# Nanobody substitutions against EutQ

The target was the ethanolamine utilization protein EutQ from Alphaproteobacteria.

Target sequence: MTSTEKTPPRVARFADLSFAPRFAYPEMCEVTEVAGLADRSELAGGFARFRAAEIPWQVRYDELILVLEGQFSVETPEGVLSAGPRDTIWLPAGTPVTYRAEDALVFYSLQPASWASAEGEA

Starting nanobody, numbered sequentially: DVQLVESGGGVVQPGGSLRLSCVASGYISKFAFMGWYRQAPGKEREKVAHIFAVGYKNYADSAKGRFTISRDESKNTVYLQMNSLRPEDTAAYYCRAVRFPSERAYWGQGTLVTVSS

Predicted complex (target, then binder):
Amino acid sequence: MTSTEKTPPRVARFADLSFAPRFAYPEMCEVTEVAGLADRSELAGGFARFRAAEIPWQVRYDELILVLEGQFSVETPEGVLSAGPRDTIWLPAGTPVTYRAEDALVFYSLQPASWASAEGEA
Amino acid sequence: DVQLVESGGGVVQPGGSLRLSCVASGYISKFAFMGWYRQAPGKEREKVAHIFAVGYKNYADSAKGRFTISRDESKNTVYLQMNSLRPEDTAAYYCRAVRFPSERAYWGQGTLVTVSS
Repeated sequence: MTSTEKTPPRVARFADLSFAPRFAYPEMCEVTEVAGLADRSELAGGFARFRAAEIPWQVRYDELILVLEGQFSVETPEGVLSAGPRDTIWLPAGTPVTYRAEDALVFYSLQPASWASAEGEA
Repeated sequence: DVQLVESGGGVVQPGGSLRLSCVASGYISKFAFMGWYRQAPGKEREKVAHIFAVGYKNYADSAKGRFTISRDESKNTVYLQMNSLRPEDTAAYYCRAVRFPSERAYWGQGTLVTVSS
């Protein structure tokens, strides 16, 4: 595999996206990745929709979150990060978080796209 | 493939203590977090405490100051020390672990705690 094997440039039309549940929290969060490891990309990005969500996680990657709709917050050991539309949240790898939202849509981007392969193939 | 088995539940008087254990059949280091949830009859399941891979701990308001979550990686076990127990703590207590949000969470079968005079 080489960098020349990346998928071609494209548009992901939001109206055509299919969200799938996050099976650890199927009633709280749905996601659709628009680019990532399948493209041989170093980064991954996509959309996440949250409904009545309280989702603990420890990020395994560097992450930027852009809020598109609603109010979105991230509880961290240093405090609660609250954001509305057009705000961004930065989360470095290793941060323990609890994502919270009643009804929010975000775009996330993370690096490395291969984070699950490096940690979770075993 | 990973199984979680809780133990340590029982009947105790108000003001008493119990220590719950959750033994995993695999290495607990692979989980992003583990935690305890409880469900009283007729109520929804609710968070009690979480412990993250890096050791950070998070508690529900009802547990703060009375309960302590901890882990022993050498025994693949997570504990919940419950002190100053009250009748409203009566519930089935479940261990939960998550490796990736894209996968279903692992749940134990539960252990019953009854606090009654």

All structures and changes in binding described here were computed from modelled complexes, and none was measured.

1. F52I+S102G scored far below the starting nanobody, which remained the working design. In the binder's CDR2, F52 had rested against target P56, W57 and P96, while S102 in CDR3 only grazed the target. The mutant could not be placed reliably. Losing the aromatic ring was a likely cause, though glycine may also have loosened CDR3.

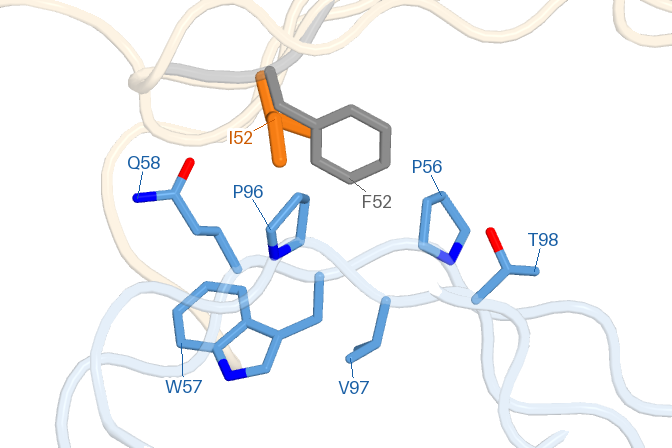
F52I on the earlier pose near target P56, W57 and P96, with the old side chain gray, the new one orange and target residues blue. Dashes in these pictures mark polar contacts in a single prediction; the discussion ignores those that don't recur across predictions.

2. A32N+P101W+A105L gave a predicted gain and became the working design. Binder N32 kept the contact with target W57 and added a hydrogen bond to Q58's backbone. W101 traded proline's backbone hydrogen bonding with target F23 and A24 for packing against W115 and A116, and binder L105 reached target A24. Together these may have outweighed losses elsewhere, including binder K47's salt bridge to target E54.

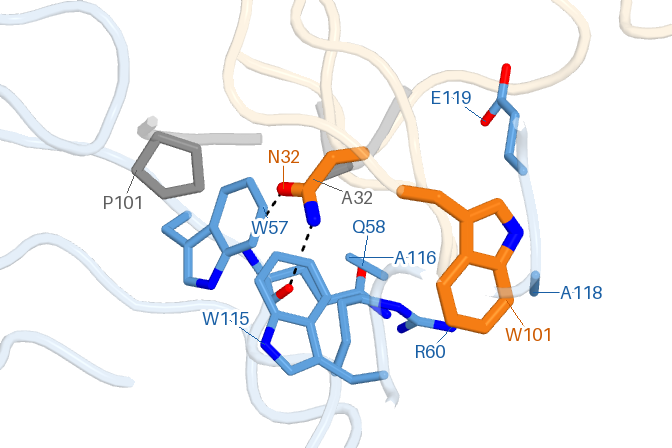
P101W and A32N, overlaid near target W57, Q58, W115 and A116.

3. With Y27F+Y56M, predicted affinity fell sharply. Binder Y27 had only brushed target A122, whereas Y56 had lain against target P77 and P96. No trustworthy complex emerged. Aromatic rings pack well on prolines, making Y56M the stronger suspect.

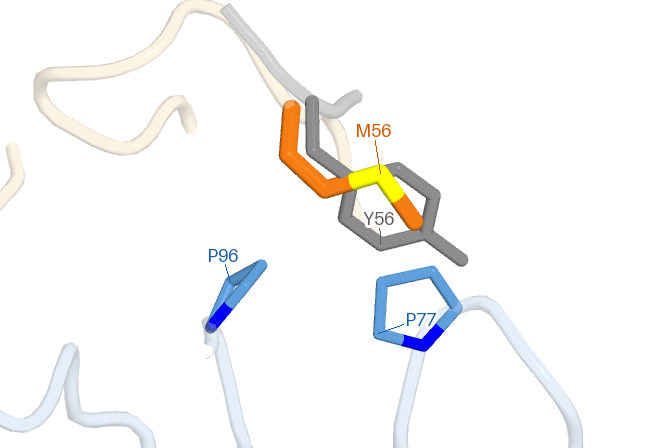
Y56M beside target P77 and P96.

4. F52H+R96S produced a large predicted loss, with no dependable binding geometry. Histidine put a more polar ring where F52 had met target P56, W57, Q58 and P96. Serine was probably too short to replace binder R96's packing and hydrogen bond with target Y25. Either substitution could have been responsible.

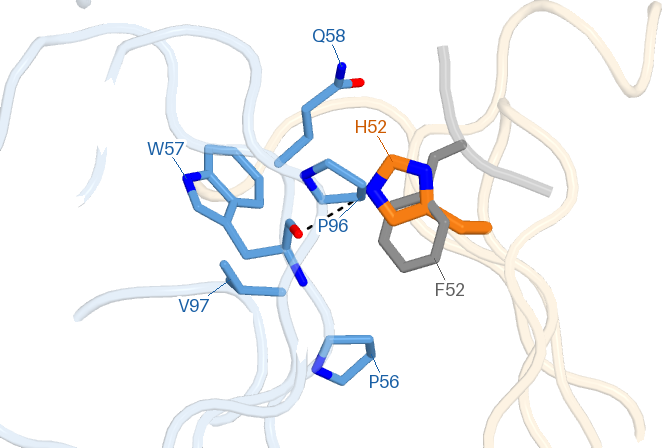
F52H among target P56, W57, Q58 and P96.

5. Predicted affinity was much lower for N32K+Y56Q+W101G, whose placement was uncertain. It removed the asparagine bonded to target Q58, the tyrosine on target P77 and P96, and the tryptophan on target W115 and A116. With all three CDRs altered, the cause could not be isolated.

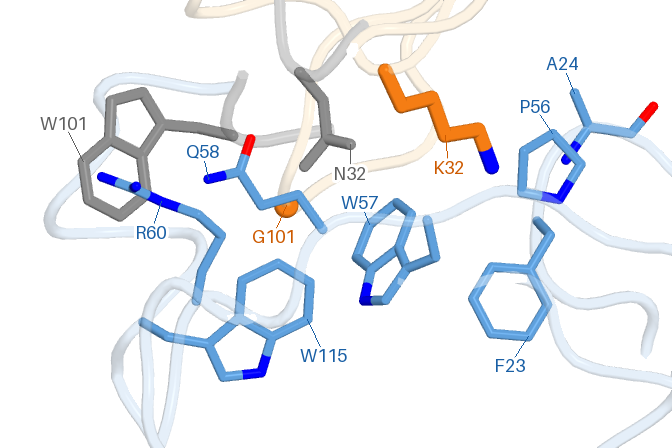
N32K and W101G with target W57, Q58 and W115.

6. M34V+S102T+L105D scored far below the working design and yielded no reliable complex. Binder M34 had made no consistent target contact, S102 had skimmed target W57, and L105 had touched target A24. These contacts explained little, although M34 usually points into a nanobody's core, where valine might have disturbed the support for CDR1.

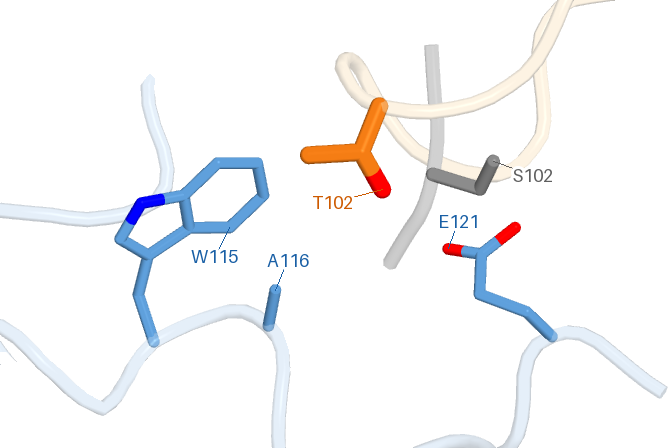
S102T on the earlier pose, near target W115, A116 and E121.

7. N32A+L105D increased predicted affinity, and both substitutions were carried forward. The restored alanine gave up target Q58 but stayed against W57, and D105 still touched target A24. Elsewhere, binder V54 gained target G94, and binder F100 gained target W57 and Q58, suggesting that a smaller residue at 32 let the neighboring loops settle. L105D was evidently tolerable here, despite its presence in the previous mutant.

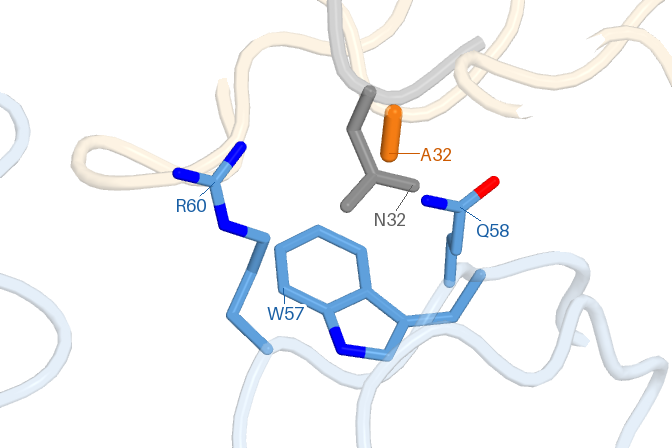
N32A beside target W57, Q58 and R60.

8. W101A+D105N scored above the working design and replaced it. Binder W101 had by then shifted onto target E119 and E121, and alanine retained only E121. N105 touched target A24 as aspartate had. The contacts did not explain the gain, though shedding bulk or a negative charge may have helped.

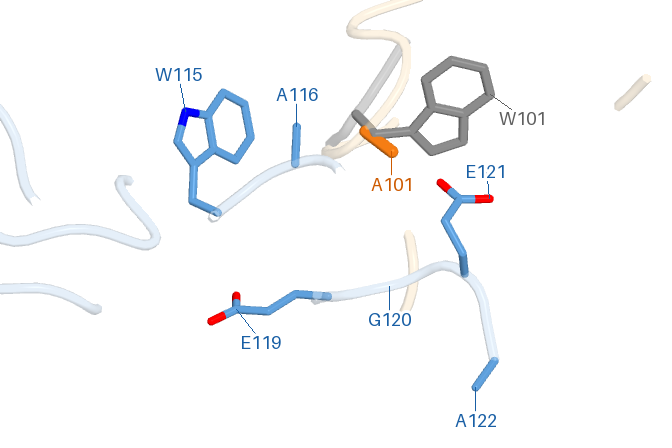
W101A near target W115, E119 and E121.

9. For F52M+Y56M, the predicted loss was large, and the binding mode was unresolved. The binder's two rings had together covered target P56, W57, P77 and P96. Methionine is hydrophobic but flexible, so the result suggested that this proline-rich surface favored flat, rigid side chains.

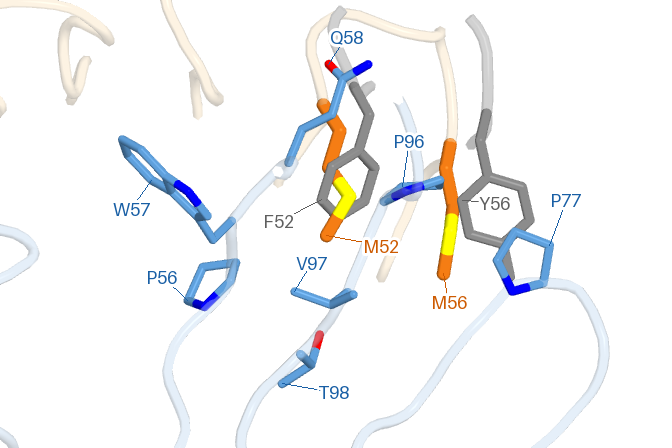
F52M and Y56M with target P56, W57, P77 and P96.

10. N58S+R96Y brought a predicted gain and was kept. Serine lost binder N58's hydrogen bond to target E75, while Y96 hydrogen-bonded to target Y25 as arginine had. Binder F33 also picked up target W57. Tyrosine may have supplied the bond without the cost of partly burying a charge, but neither substitution was tested alone.

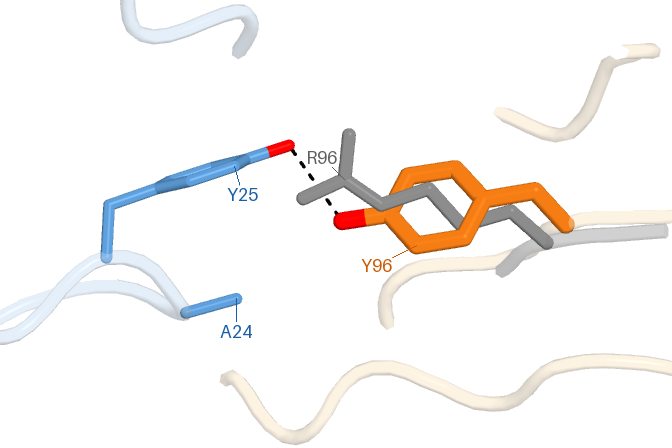
R96Y next to target A24 and Y25.

11. S58D+A101P lowered predicted affinity greatly. Neither serine nor aspartate at binder position 58 made a lasting contact, and proline exchanged alanine's contact with target E121 for W115, A116 and E119. Aspartate might have been repelled by target E75, or proline might have constrained CDR3, but the contacts did not settle this.

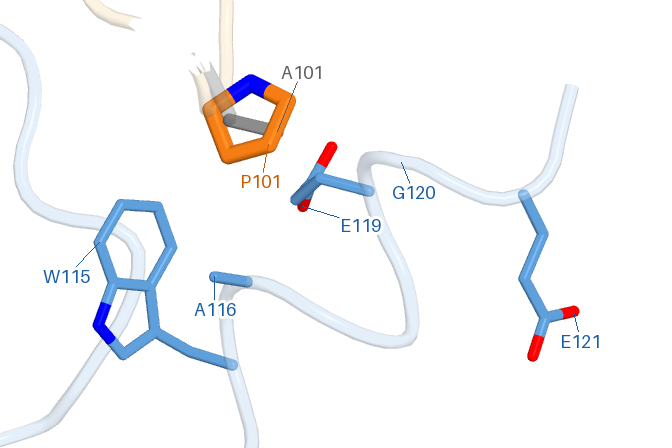
A101P near target W115, A116, E119 and E121.

12. Y56Q+R99I scored far below the working design. Glutamine still reached target P77 and P96, but without an aromatic face. Binder R99 had formed a salt bridge with target E121, whereas isoleucine merely grazed target W57. Poorer packing and the missing charge pair could both have contributed.

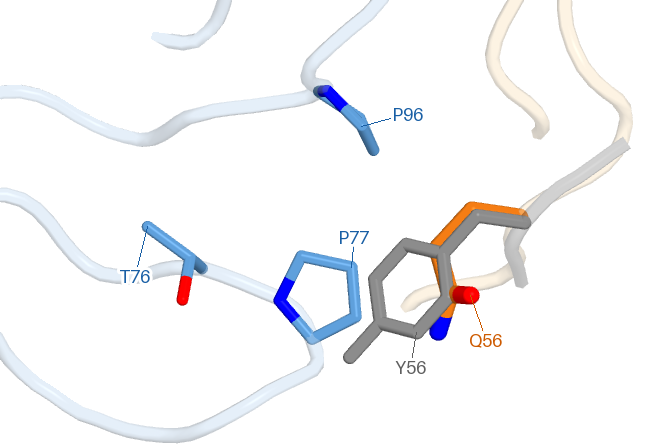
Y56Q beside target T76, P77 and P96.

13. Y56F+F100L led to a large predicted loss, and no convincing complex was found. Binder F100 had lain against target W57, Q58 and R60, where a ring can suit both tryptophan and arginine in ways leucine cannot. Y56F removed only a hydroxyl near target P77 and P96, but its share of the loss remained unknown.

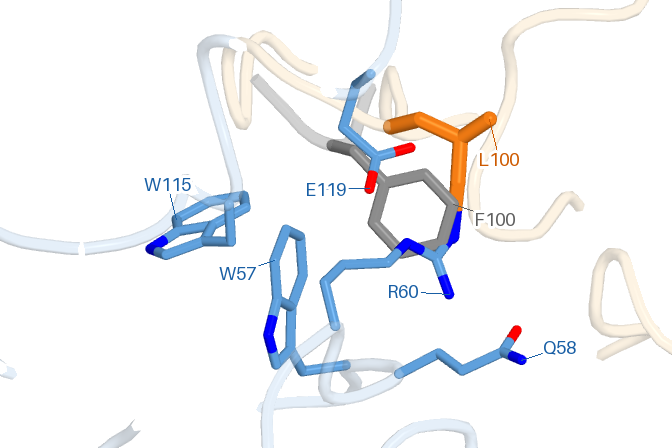
F100L with target W57, Q58 and R60.

14. Predicted affinity dropped steeply with F33H+F52I, which could not be positioned with confidence. Binder F33 had covered target P56 and W57, and binder F52 had covered target W57 and P96. A more polar ring and a branched aliphatic side chain probably matched that patch less well.

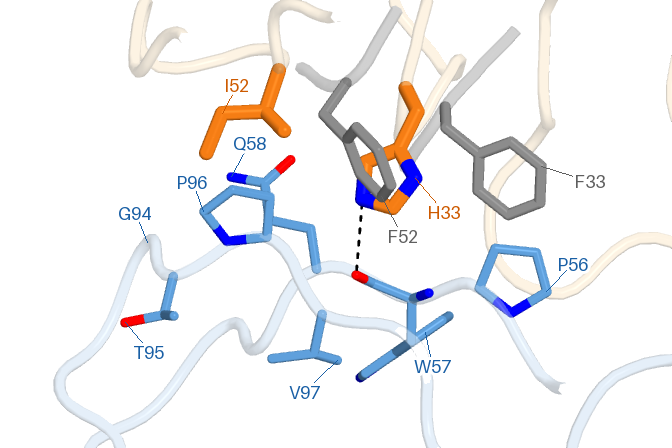
F52I and F33H around target P56, W57 and P96.

15. S29E+Y56V had much lower predicted affinity. Binder position 29 made no regular contact before or after, and valine still touched target P77 and P96. However, binder V54 lost target G94, binder V98 lost target W57, and binder K47 came near the like-charged target R100. The shorter side chain at 56 may have shifted the whole interface.

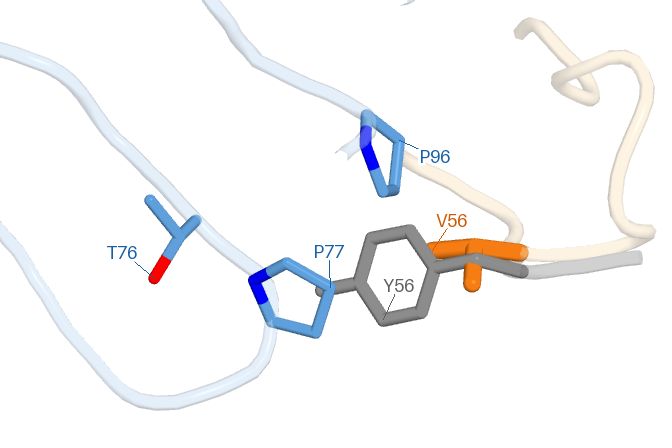
Y56V beside target T76, P77 and P96.

16. A53S+F100I resulted in a large predicted loss. Serine kept the backbone hydrogen bond to target Q58 and added bonds to Q58 and R60. Isoleucine touched target R60 and E119 but lost phenylalanine's contacts with W57 and Q58, while binder V54 and V98 lost target G94 and A24, respectively. The added hydrogen bonds apparently did not compensate for the lost packing.

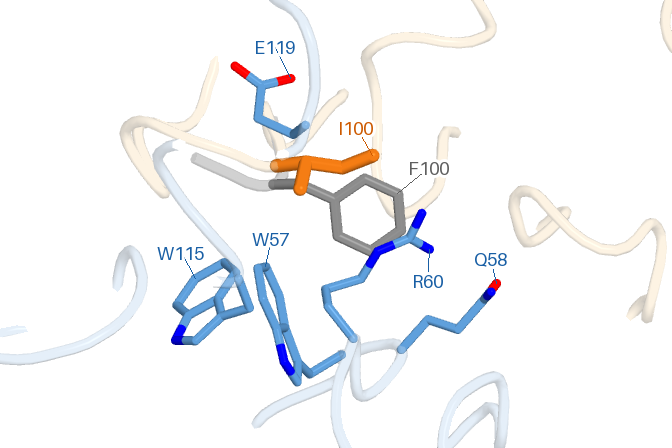
F100I with target W57, Q58, R60 and E119.

The best design was mutant 10, which differed from the start by N58S+R96Y+P101A+A105N and had much higher predicted affinity.

Final sequence: DVQLVESGGGVVQPGGSLRLSCVASGYISKFAFMGWYRQAPGKEREKVAHIFAVGYKSYADSAKGRFTISRDESKNTVYLQMNSLRPEDTAAYYCYAVRFASERNYWGQGTLVTVSS

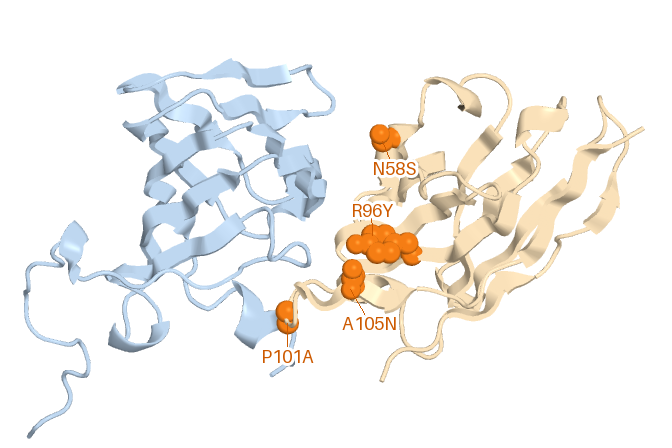
The final complex, with the target pale blue, the binder pale orange and side chains that differ from the start as orange spheres.

Overall, the predictions favored aromatic packing around target W57 and the prolines P56, P77 and P96, supplied by binder F33, F52, Y56 and F100. Small or aliphatic binder residues filled in around these rings: A32 and V98 against target W57, and A53 and V54 with backbone hydrogen bonds to target Q58. The favored design also paired binder Y96 with target Y25 through a hydrogen bond, and binder R99 and E103 with target E121 and R22, respectively, through salt bridges. In CDR3, a small A101 together with a neutral N105 was preferred.

The predictions argued against replacing the binder's rings at 33, 52, 56 and 100, even with other hydrophobic side chains. Every mutant that altered one scored far lower, although each carried more than one substitution. They also gave no reason to add hydrogen bonds at the expense of packing.